The target was an antibiotic biosynthesis monooxygenase from Hahella. The site was a patch where two helices and their adjoining loops lie together, mixing exposed hydrophobic side chains with polar and charged ones.

Target sequence: MIRIIIERYVDNSLEEHYETAAKRILQGAVQAPGFISGESLRDMQDSTHRVLLSTWATVQHWQQWHSSPQRHALMAELAPMLEREEKVTLLDHYD

Starting nanobody (VHH): DVQLQASGGGSVQAGGSLRLSCVASQNVAELLATGWYRQVPGSQRERVALIFNGEPEYAGSVEGRFTISRDNAKNSIYLQMNNLKPEDSAVYYCRALTKRSYWGQGTQVTVSS

Modelled complex:
């Protein structure tokens, strides 16, 4: 199992539209092979800062989803509402 | 690169009307979003009205008084402001959102009691 951290900074004037687009991407990820779980979190000190935590069976499953035409199309709607490019961190379990 | 030129500001008495115009250098029909924001000194810009994917939205403070529209043939975005109040006094900025955000230079609206 691996963990994925995605960090985004959302334009506050577009928050409702961001949340709609982000939900669609998550709904797609839930159906993707190898998806285990996901959480959408908000930074308590910066309401524009959003964190998505997900768990996937393997890196290959994450890469298939991340590079999929479906995710690419959904991200094209979401990315313009970000103040900067999203940051993706891949994590493995140490032990 | 999208350039935006805002105009139509001025001084009016409370209860009056103004129409703001914003001319874009590129086709406004292809924008993800376009609209109007306003700012008073010392505050953040706030959304006033937005056309997002062709659907107009308004801040609660202006709903029923302001109307956003666009004219694709003239590459222009308009804000009709009716029943103006002193709290509507601000610099009004137009915005175009494509792959990134572009802003006009602003036009001053001053509403006196």
């Amino acid at each position: 199992m691996i963990r994925i951290i995605i960090e985004r900074y959302v334009d506050n004037s577009l928050e409702e539209h961001y949340e709609t687009a982000a939900k669609r991407i998550l709904q797609g990820a839930v159906q993707a092979p190898g998806f285990i779980s996901g959480e959408s979190l908000r930074d308590m000190q910066d309401s524009t800062h959003r964190v998505l935590l997900s768990t996937w069976a393997t890196v290959q499953h994450w890469q298939q989803w991340h590079s999929s035409p479906q995710r690419h199309a959904l991200m094209a709607e979401l990315a313009p509402m970000l103040e900067r490019e999203e940051k993706v961190t891949l994590l493995d379990h140490y032990d | 690169d999208v350039q935006l030129q805002a105009s139509g500001g001025g001084s009016v008495q409370a209860g009056g009307s103004l129409r703001l115009s914003c001319v874009a250098s590129q086709n406004v029909a292809e924008l993800l979003a376009t609209g109007w924001y306003r700012q008073v000194p010392g505050s953040q810009r706030e959304r006033v009205a937005l056309i997002f994917n062709g659907e107009p939205e308004y801040a609660g403070s202006v709903e029923g008084r302001f109307t956003i529209s666009r004219d694709n043939a003239k590459n222009s975005i308009y804000l009709q402001m009716n029943n103006l109040k002193p709290e509507d006094s601000a610099v009004y900025y137009c915005r175009a959102l494509t792959k990134r955000s572009y802003w006009g230079q602003g036009t001053q609206v001053t509403v006196s009691s």

All structures and outcomes here came from a computational model's assessment of the interface, and none was confirmed by experiment. Numbering is sequential along each chain, with no antibody scheme applied.

At the start, the binder's L32 (CDR1) and L97 (CDR3) rested against target P80. In CDR2, F52 lay across target H17 and M81, while E57 hydrogen bonded to H17. Framework residues Y37 and R47 hydrogen bonded to target S13, as did R95 in CDR3, which also formed a salt bridge with target D11. This design served as the current lead, against which a new mutant was judged.

The first mutant, F52H+E57P, changed both binder residues that met target H17. The model rated it far less likely to bind and could not place it reliably. Histidine is more polar than phenylalanine, and proline cannot supply glutamate's hydrogen bond, so either swap could have been responsible.

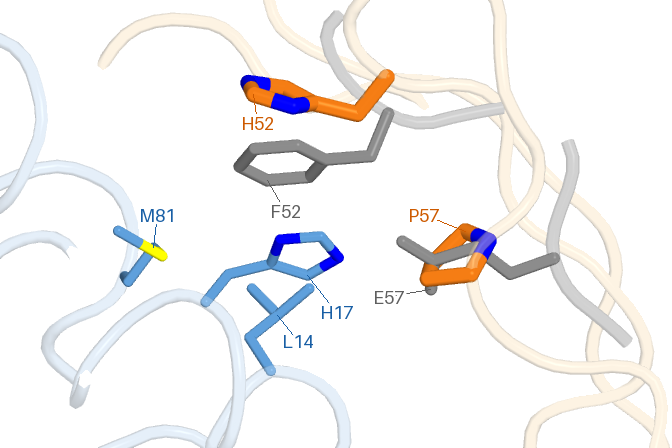
F52H+E57P is overlaid on the earlier pose near target L14, H17 and M81, with old side chains gray, new ones orange and target residues blue. In every panel, a dashed line is a polar contact in that particular model; the text follows the consensus of the predictions, so the two can differ.

L32K+L97Y replaced the two leucines resting on target P80. Predicted binding became far less likely, with no dependable pose. A proline ring offers a small nonpolar surface, which probably suited leucine better than a charged lysine or a bulky tyrosine.

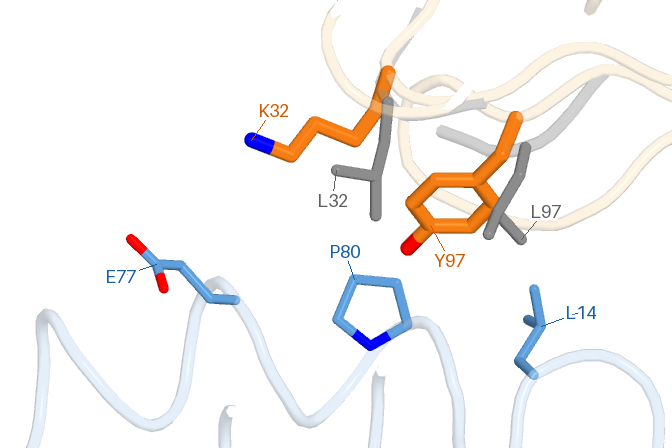
L32K+L97Y is overlaid on the earlier pose beside target L14, E77 and P80.

F52R+T98I exchanged the ring on target H17 and M81, along with a CDR3 threonine that grazed P80. This mutant was also far less likely to bind, by the model, and its placement was uncertain. Arginine may have been a poor substitute for a hydrophobic ring, although its effect was not isolated.

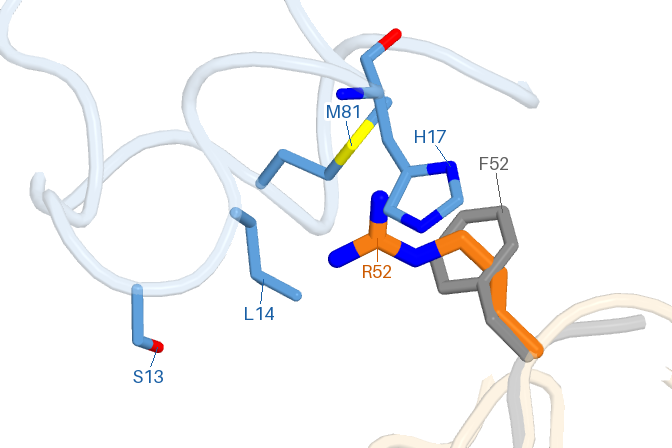
F52R is superimposed on the earlier pose with target S13, L14, H17 and M81.

T98Y changed only that threonine at the edge of target P80. The model judged it more likely to bind, and it became the current lead. Y98 still only brushed P80, but neighboring L97 gained contact with target L14. The tyrosine may therefore have helped indirectly, by adjusting how CDR3 sat.

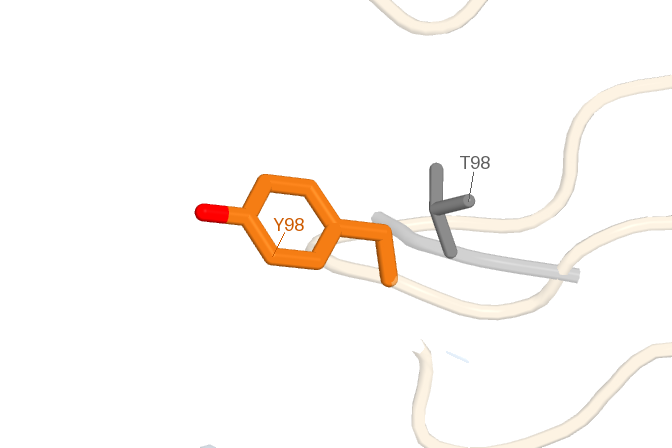
T98Y is shown with no target residue near enough to draw.

S101V altered another CDR3 residue in light contact with target P80. Binding was far less likely in the prediction, which gave no trustworthy pose. So slight a contact does not explain the drop, though a branched valine might have crowded the site or restricted the backbone.

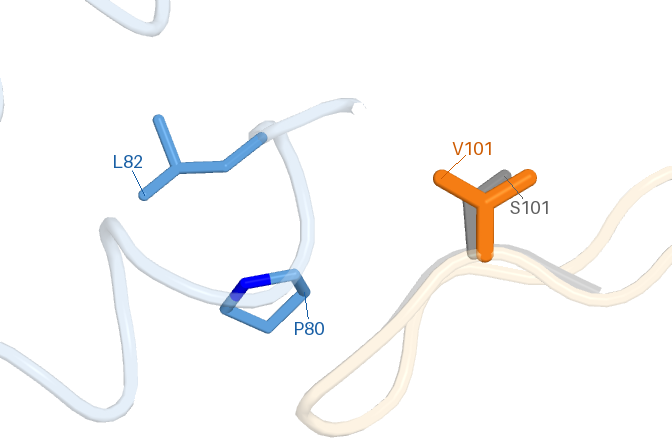
S101V is overlaid on the earlier pose next to target P80 and L82.

L97V+S101G shortened the leucine spanning target L14 and P80 and removed the same serine's side chain. The model found no convincing placement and considered the mutant far less likely to bind. Valine may have lacked the reach, or glycine may have loosened the loop.

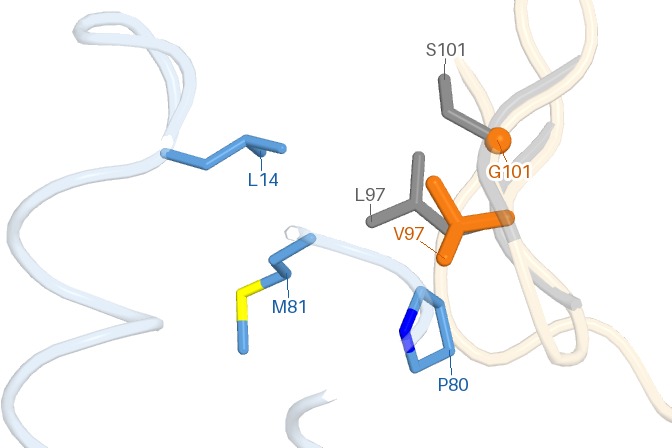
L97V+S101G is set on the earlier pose with target L14, P80 and M81.

E57D+L97D+Y98D+R100Y changed the partner of target H17, the leucine on L14 and P80, and two CDR3 residues skimming P80. It came out far less likely to bind, with no reliable modelled complex. Aspartate against a hydrophobic patch was a plausible cause, but any of the swaps could have contributed.

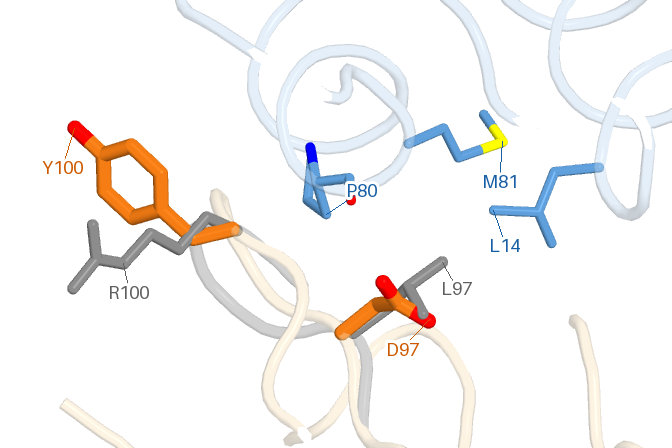
L97D+R100Y is overlaid on the earlier pose by target L14, P80 and M81.

In L32V+L50N, the first leucine had been lying against target E77 and P80, while the second, in CDR2, just reached L14. The predicted chance of binding fell sharply, and the pose was unresolved. Both swaps removed nonpolar surface, which may have left the patch poorly covered.

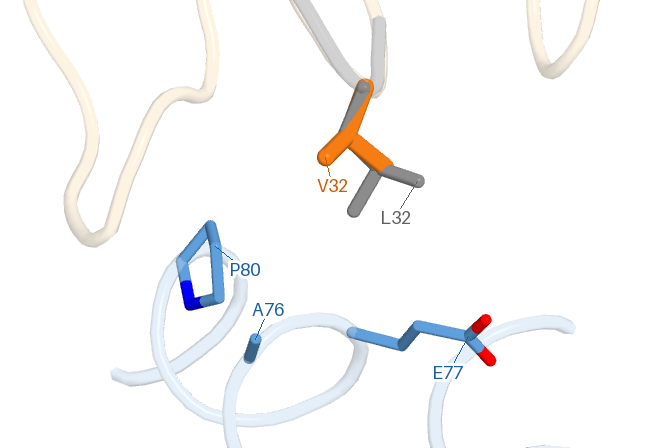
L32V is superimposed on the earlier pose near target A76, E77 and P80.

A33G+R100K involved a CDR1 alanine with no steady target contact and the arginine grazing target P80. By the model, this mutant was more likely to bind, so both swaps joined Y98 in the current lead. G33 still made no consistent contact, and K100 only brushed target A79 and P80. The contacts did not explain the gain.

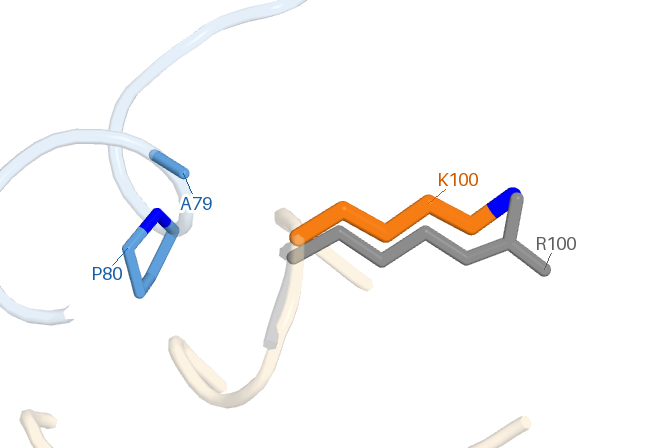
R100K is shown beside target A79 and P80.

R95N removed the arginine that paired with target D11, hydrogen bonded to S13 and leaned on L14. That swap alone made predicted binding far less likely. N95 kept no stable contact with the target, presumably because asparagine had neither the length nor the positive charge for this acidic loop.

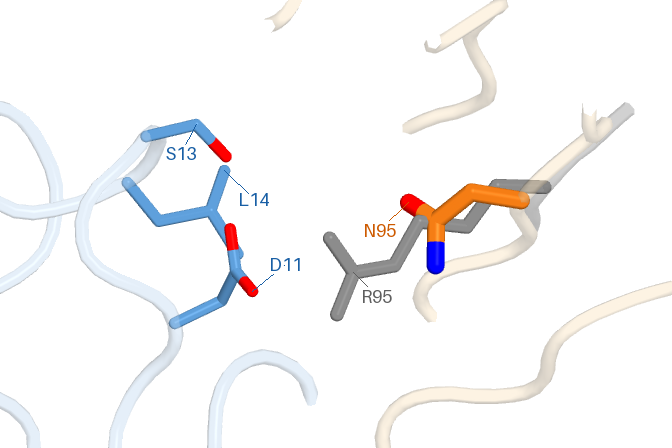
R95N is shown with target D11, S13 and L14.

F52D put an acid in place of the ring covering target H17 and M81. The model rated the mutant far less likely to bind and did not settle on a pose. This isolated position 52, and suggested that a small charged group could not replace broad packing against histidine and methionine.

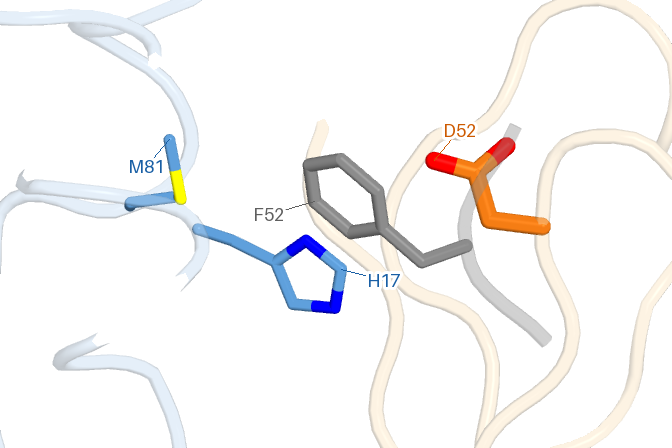
F52D is overlaid on the earlier pose at target H17 and M81.

V28I+L31F+N53R+K99R changed three CDR1 and CDR2 residues without steady contacts, plus a CDR3 lysine skimming target A79 and P80. It was more likely to bind in the model, and all four swaps entered the current lead. R53 formed a salt bridge with target E77, despite sitting near the like charge of R24, while the other three added no contacts. Elsewhere, binder R95 gained a salt bridge to target E83, framework W103 hydrogen bonded to E83, and S101 made a backbone hydrogen bond with target L82. Binder E57 lost its packing against H17 but kept its hydrogen bond. The wider polar network probably helped, although no single swap could be credited.

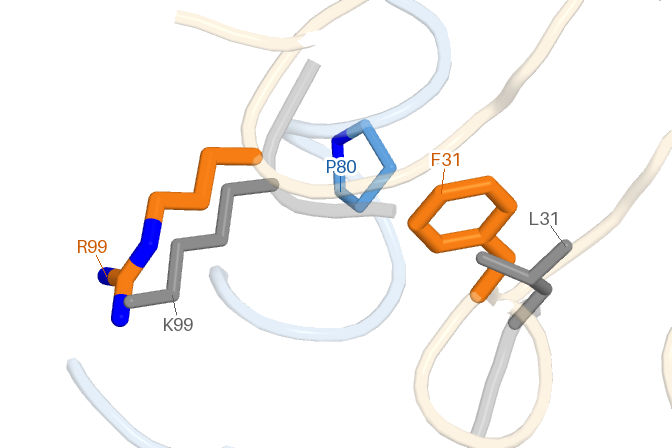
L31F+K99R is shown with target P80.

F52V+E57Y+L97M+K100I replaced the CDR2 contacts to target H17 and M81, the leucine on L14 and P80, and a lysine lightly touching A79, P80 and L82. Computed binding was far less likely, and no placement could be trusted. Reshaping several central contacts together probably spoiled the fit, even with largely hydrophobic replacements.

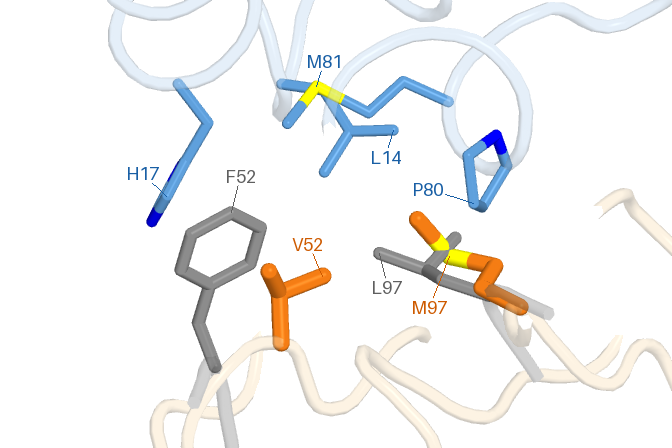
F52V+L97M is shown near target L14, H17, P80 and M81.

L32D+R99Y swapped a leucine resting on target P80 and an arginine at the fringe of A79 and P80. The model put this mutant far below the current lead in likelihood of binding. Y99 reached target A76, but D32 held no steady contact. The salt bridge from R95 to target E83 disappeared, as did the backbone bonds from S101 to target P80 and L82. An aspartate near E77 may have been repelled, besides offering little to the proline.

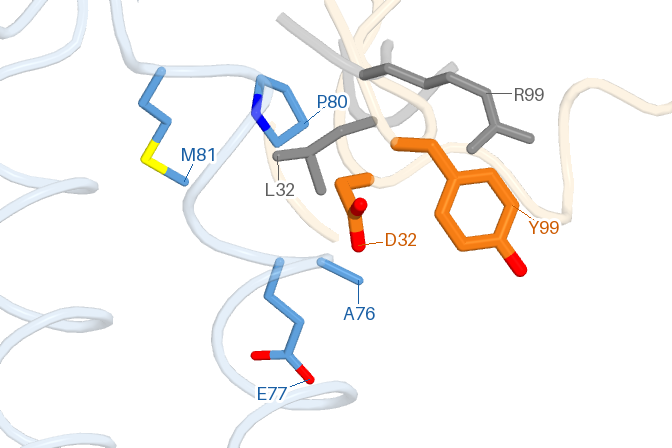
L32D+R99Y is shown with target A76, E77, P80 and M81.

L32Q+F52M+L97I+Y98V changed the three hydrophobic residues covering target L14, H17, P80 and M81, and the tyrosine grazing P80. It was predicted to be far less likely to bind. Q32 left P80 for a hydrogen bond to the backbone of target E77, and M52 kept H17 but lost M81. I97 retained L14 and P80, V98 brushed A76 and P80, and binder L50 settled against L14. However, R95 lost target L14 and E83, and S101 lost its backbone bond to P80. The new contacts apparently did not compensate.

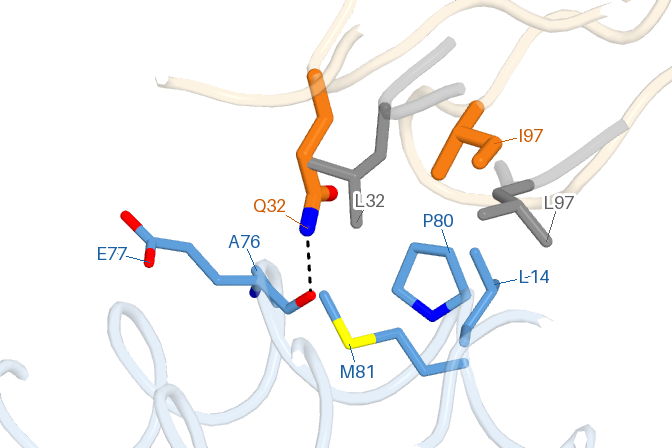
L32Q+L97I is shown among target L14, A76, E77, P80 and M81.

K100I+S101R replaced the lysine skimming target A79, P80 and L82 and the serine whose backbone bonded to P80 and L82. Binding became far less likely, according to the model. R101 formed a salt bridge with target D11 and lay against E83, while I100 only grazed P80. Binder R95 and W103 both lost their bonds to E83, and R95 also left L14. The new arginine may have intruded on acids that were already well paired.

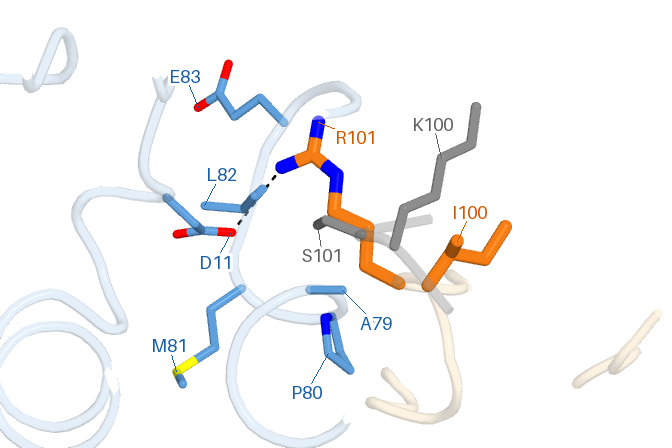
K100I+S101R is shown with target D11 and the stretch from A79 to E83.

R53K+K100I repeated the swap of that lightly engaged lysine and changed the arginine paired with target E77. The model found it more likely to bind, making it the current lead. K53 kept the E77 salt bridge and remained near target R24. I100 now lay against target R84 and E85, and L32 regained contact with E77. Isoleucine can pack along the carbon stems of charged side chains, which may explain the gain, though R53K could also have contributed. The result pointed to S101R as the likelier problem in the previous mutant.

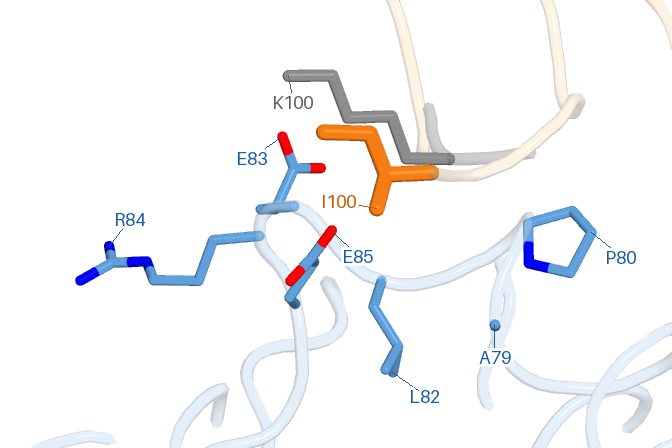
K100I is shown near target A79, P80 and L82 through E85.

L32F enlarged the leucine sitting against target E77 and P80. This mutant was less likely to bind, by the model. F32 met A76 and E77 but left P80. Although K53 added packing against target E77, R95 lost L14 and E83, and L97 lost a contact it had acquired with M81. The larger ring seemed to shift the binder away from its other partners.

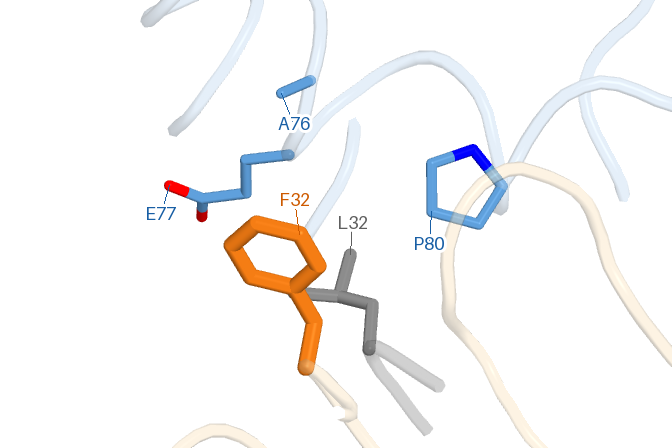
L32F is shown beside target A76, E77 and P80.

I28V+K53R+R99K+I100R restored earlier residues at four positions. I28 had no steady contact, K53 paired with target E77, R99 brushed A79 and P80, and I100 rested on R84 and E85. The prediction made this mutant less likely to bind. Contacts at the first three positions were unchanged, but R100 only skimmed target A79, P80, L82 and E83. Losing the isoleucine's packing was the simplest explanation, though it was not tested alone.

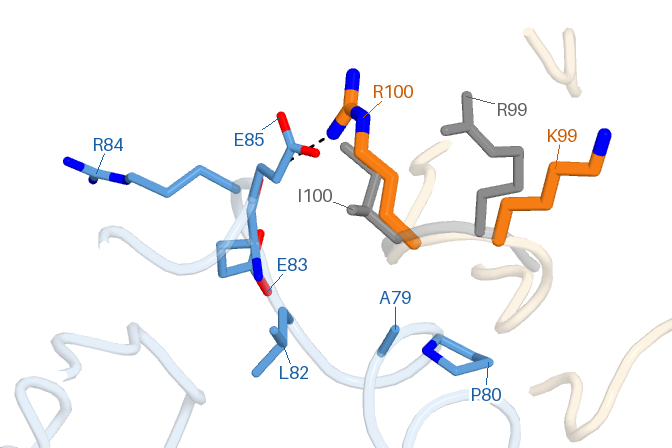
R99K+I100R is shown with target A79, P80 and L82 through E85.

The best design overall was therefore the one reached with R53K+K100I. Relative to the start it carried V28I+L31F+A33G+N53K+T98Y+K99R+R100I, and the model rated it far more likely to bind, with a confidently predicted interface.

Final sequence: DVQLQASGGGSVQAGGSLRLSCVASQNIAEFLGTGWYRQVPGSQRERVALIFKGEPEYAGSVEGRFTISRDNAKNSIYLQMNNLKPEDSAVYYCRALYRISYWGQGTQVTVSS

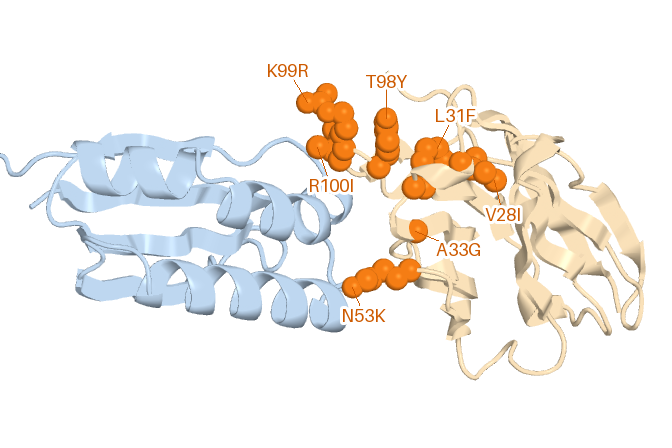
The whole final complex is shown with the target pale blue, the binder pale orange and side chains that differ from the start as orange spheres.

For this target, the predictions favored a closely fitted hydrophobic center: binder L32 on target E77 and P80, F52 on H17 and M81, and L97 across L14, P80 and M81. Beside it, they favored a long positive side chain, R95, joining target D11 and E83, and a small residue, S101, whose backbone paired with target P80 and L82. Hydrogen bonds from binder Y37 and R47 to S13, E57 to H17, and W103 to E83 completed that network, although those residues were never varied alone.

The predicted gains came from swaps at the rim or outside the contact surface. Tyrosine at binder position 98 helped by itself, while a positive residue at 53 facing target E77 and isoleucine at 100 against R84 and E85 appeared in favorable combinations. The predictions argued against putting charge into the hydrophobic center or resizing its side chains, shortening R95, and adding bulk at 101, even when doing so created a new salt bridge.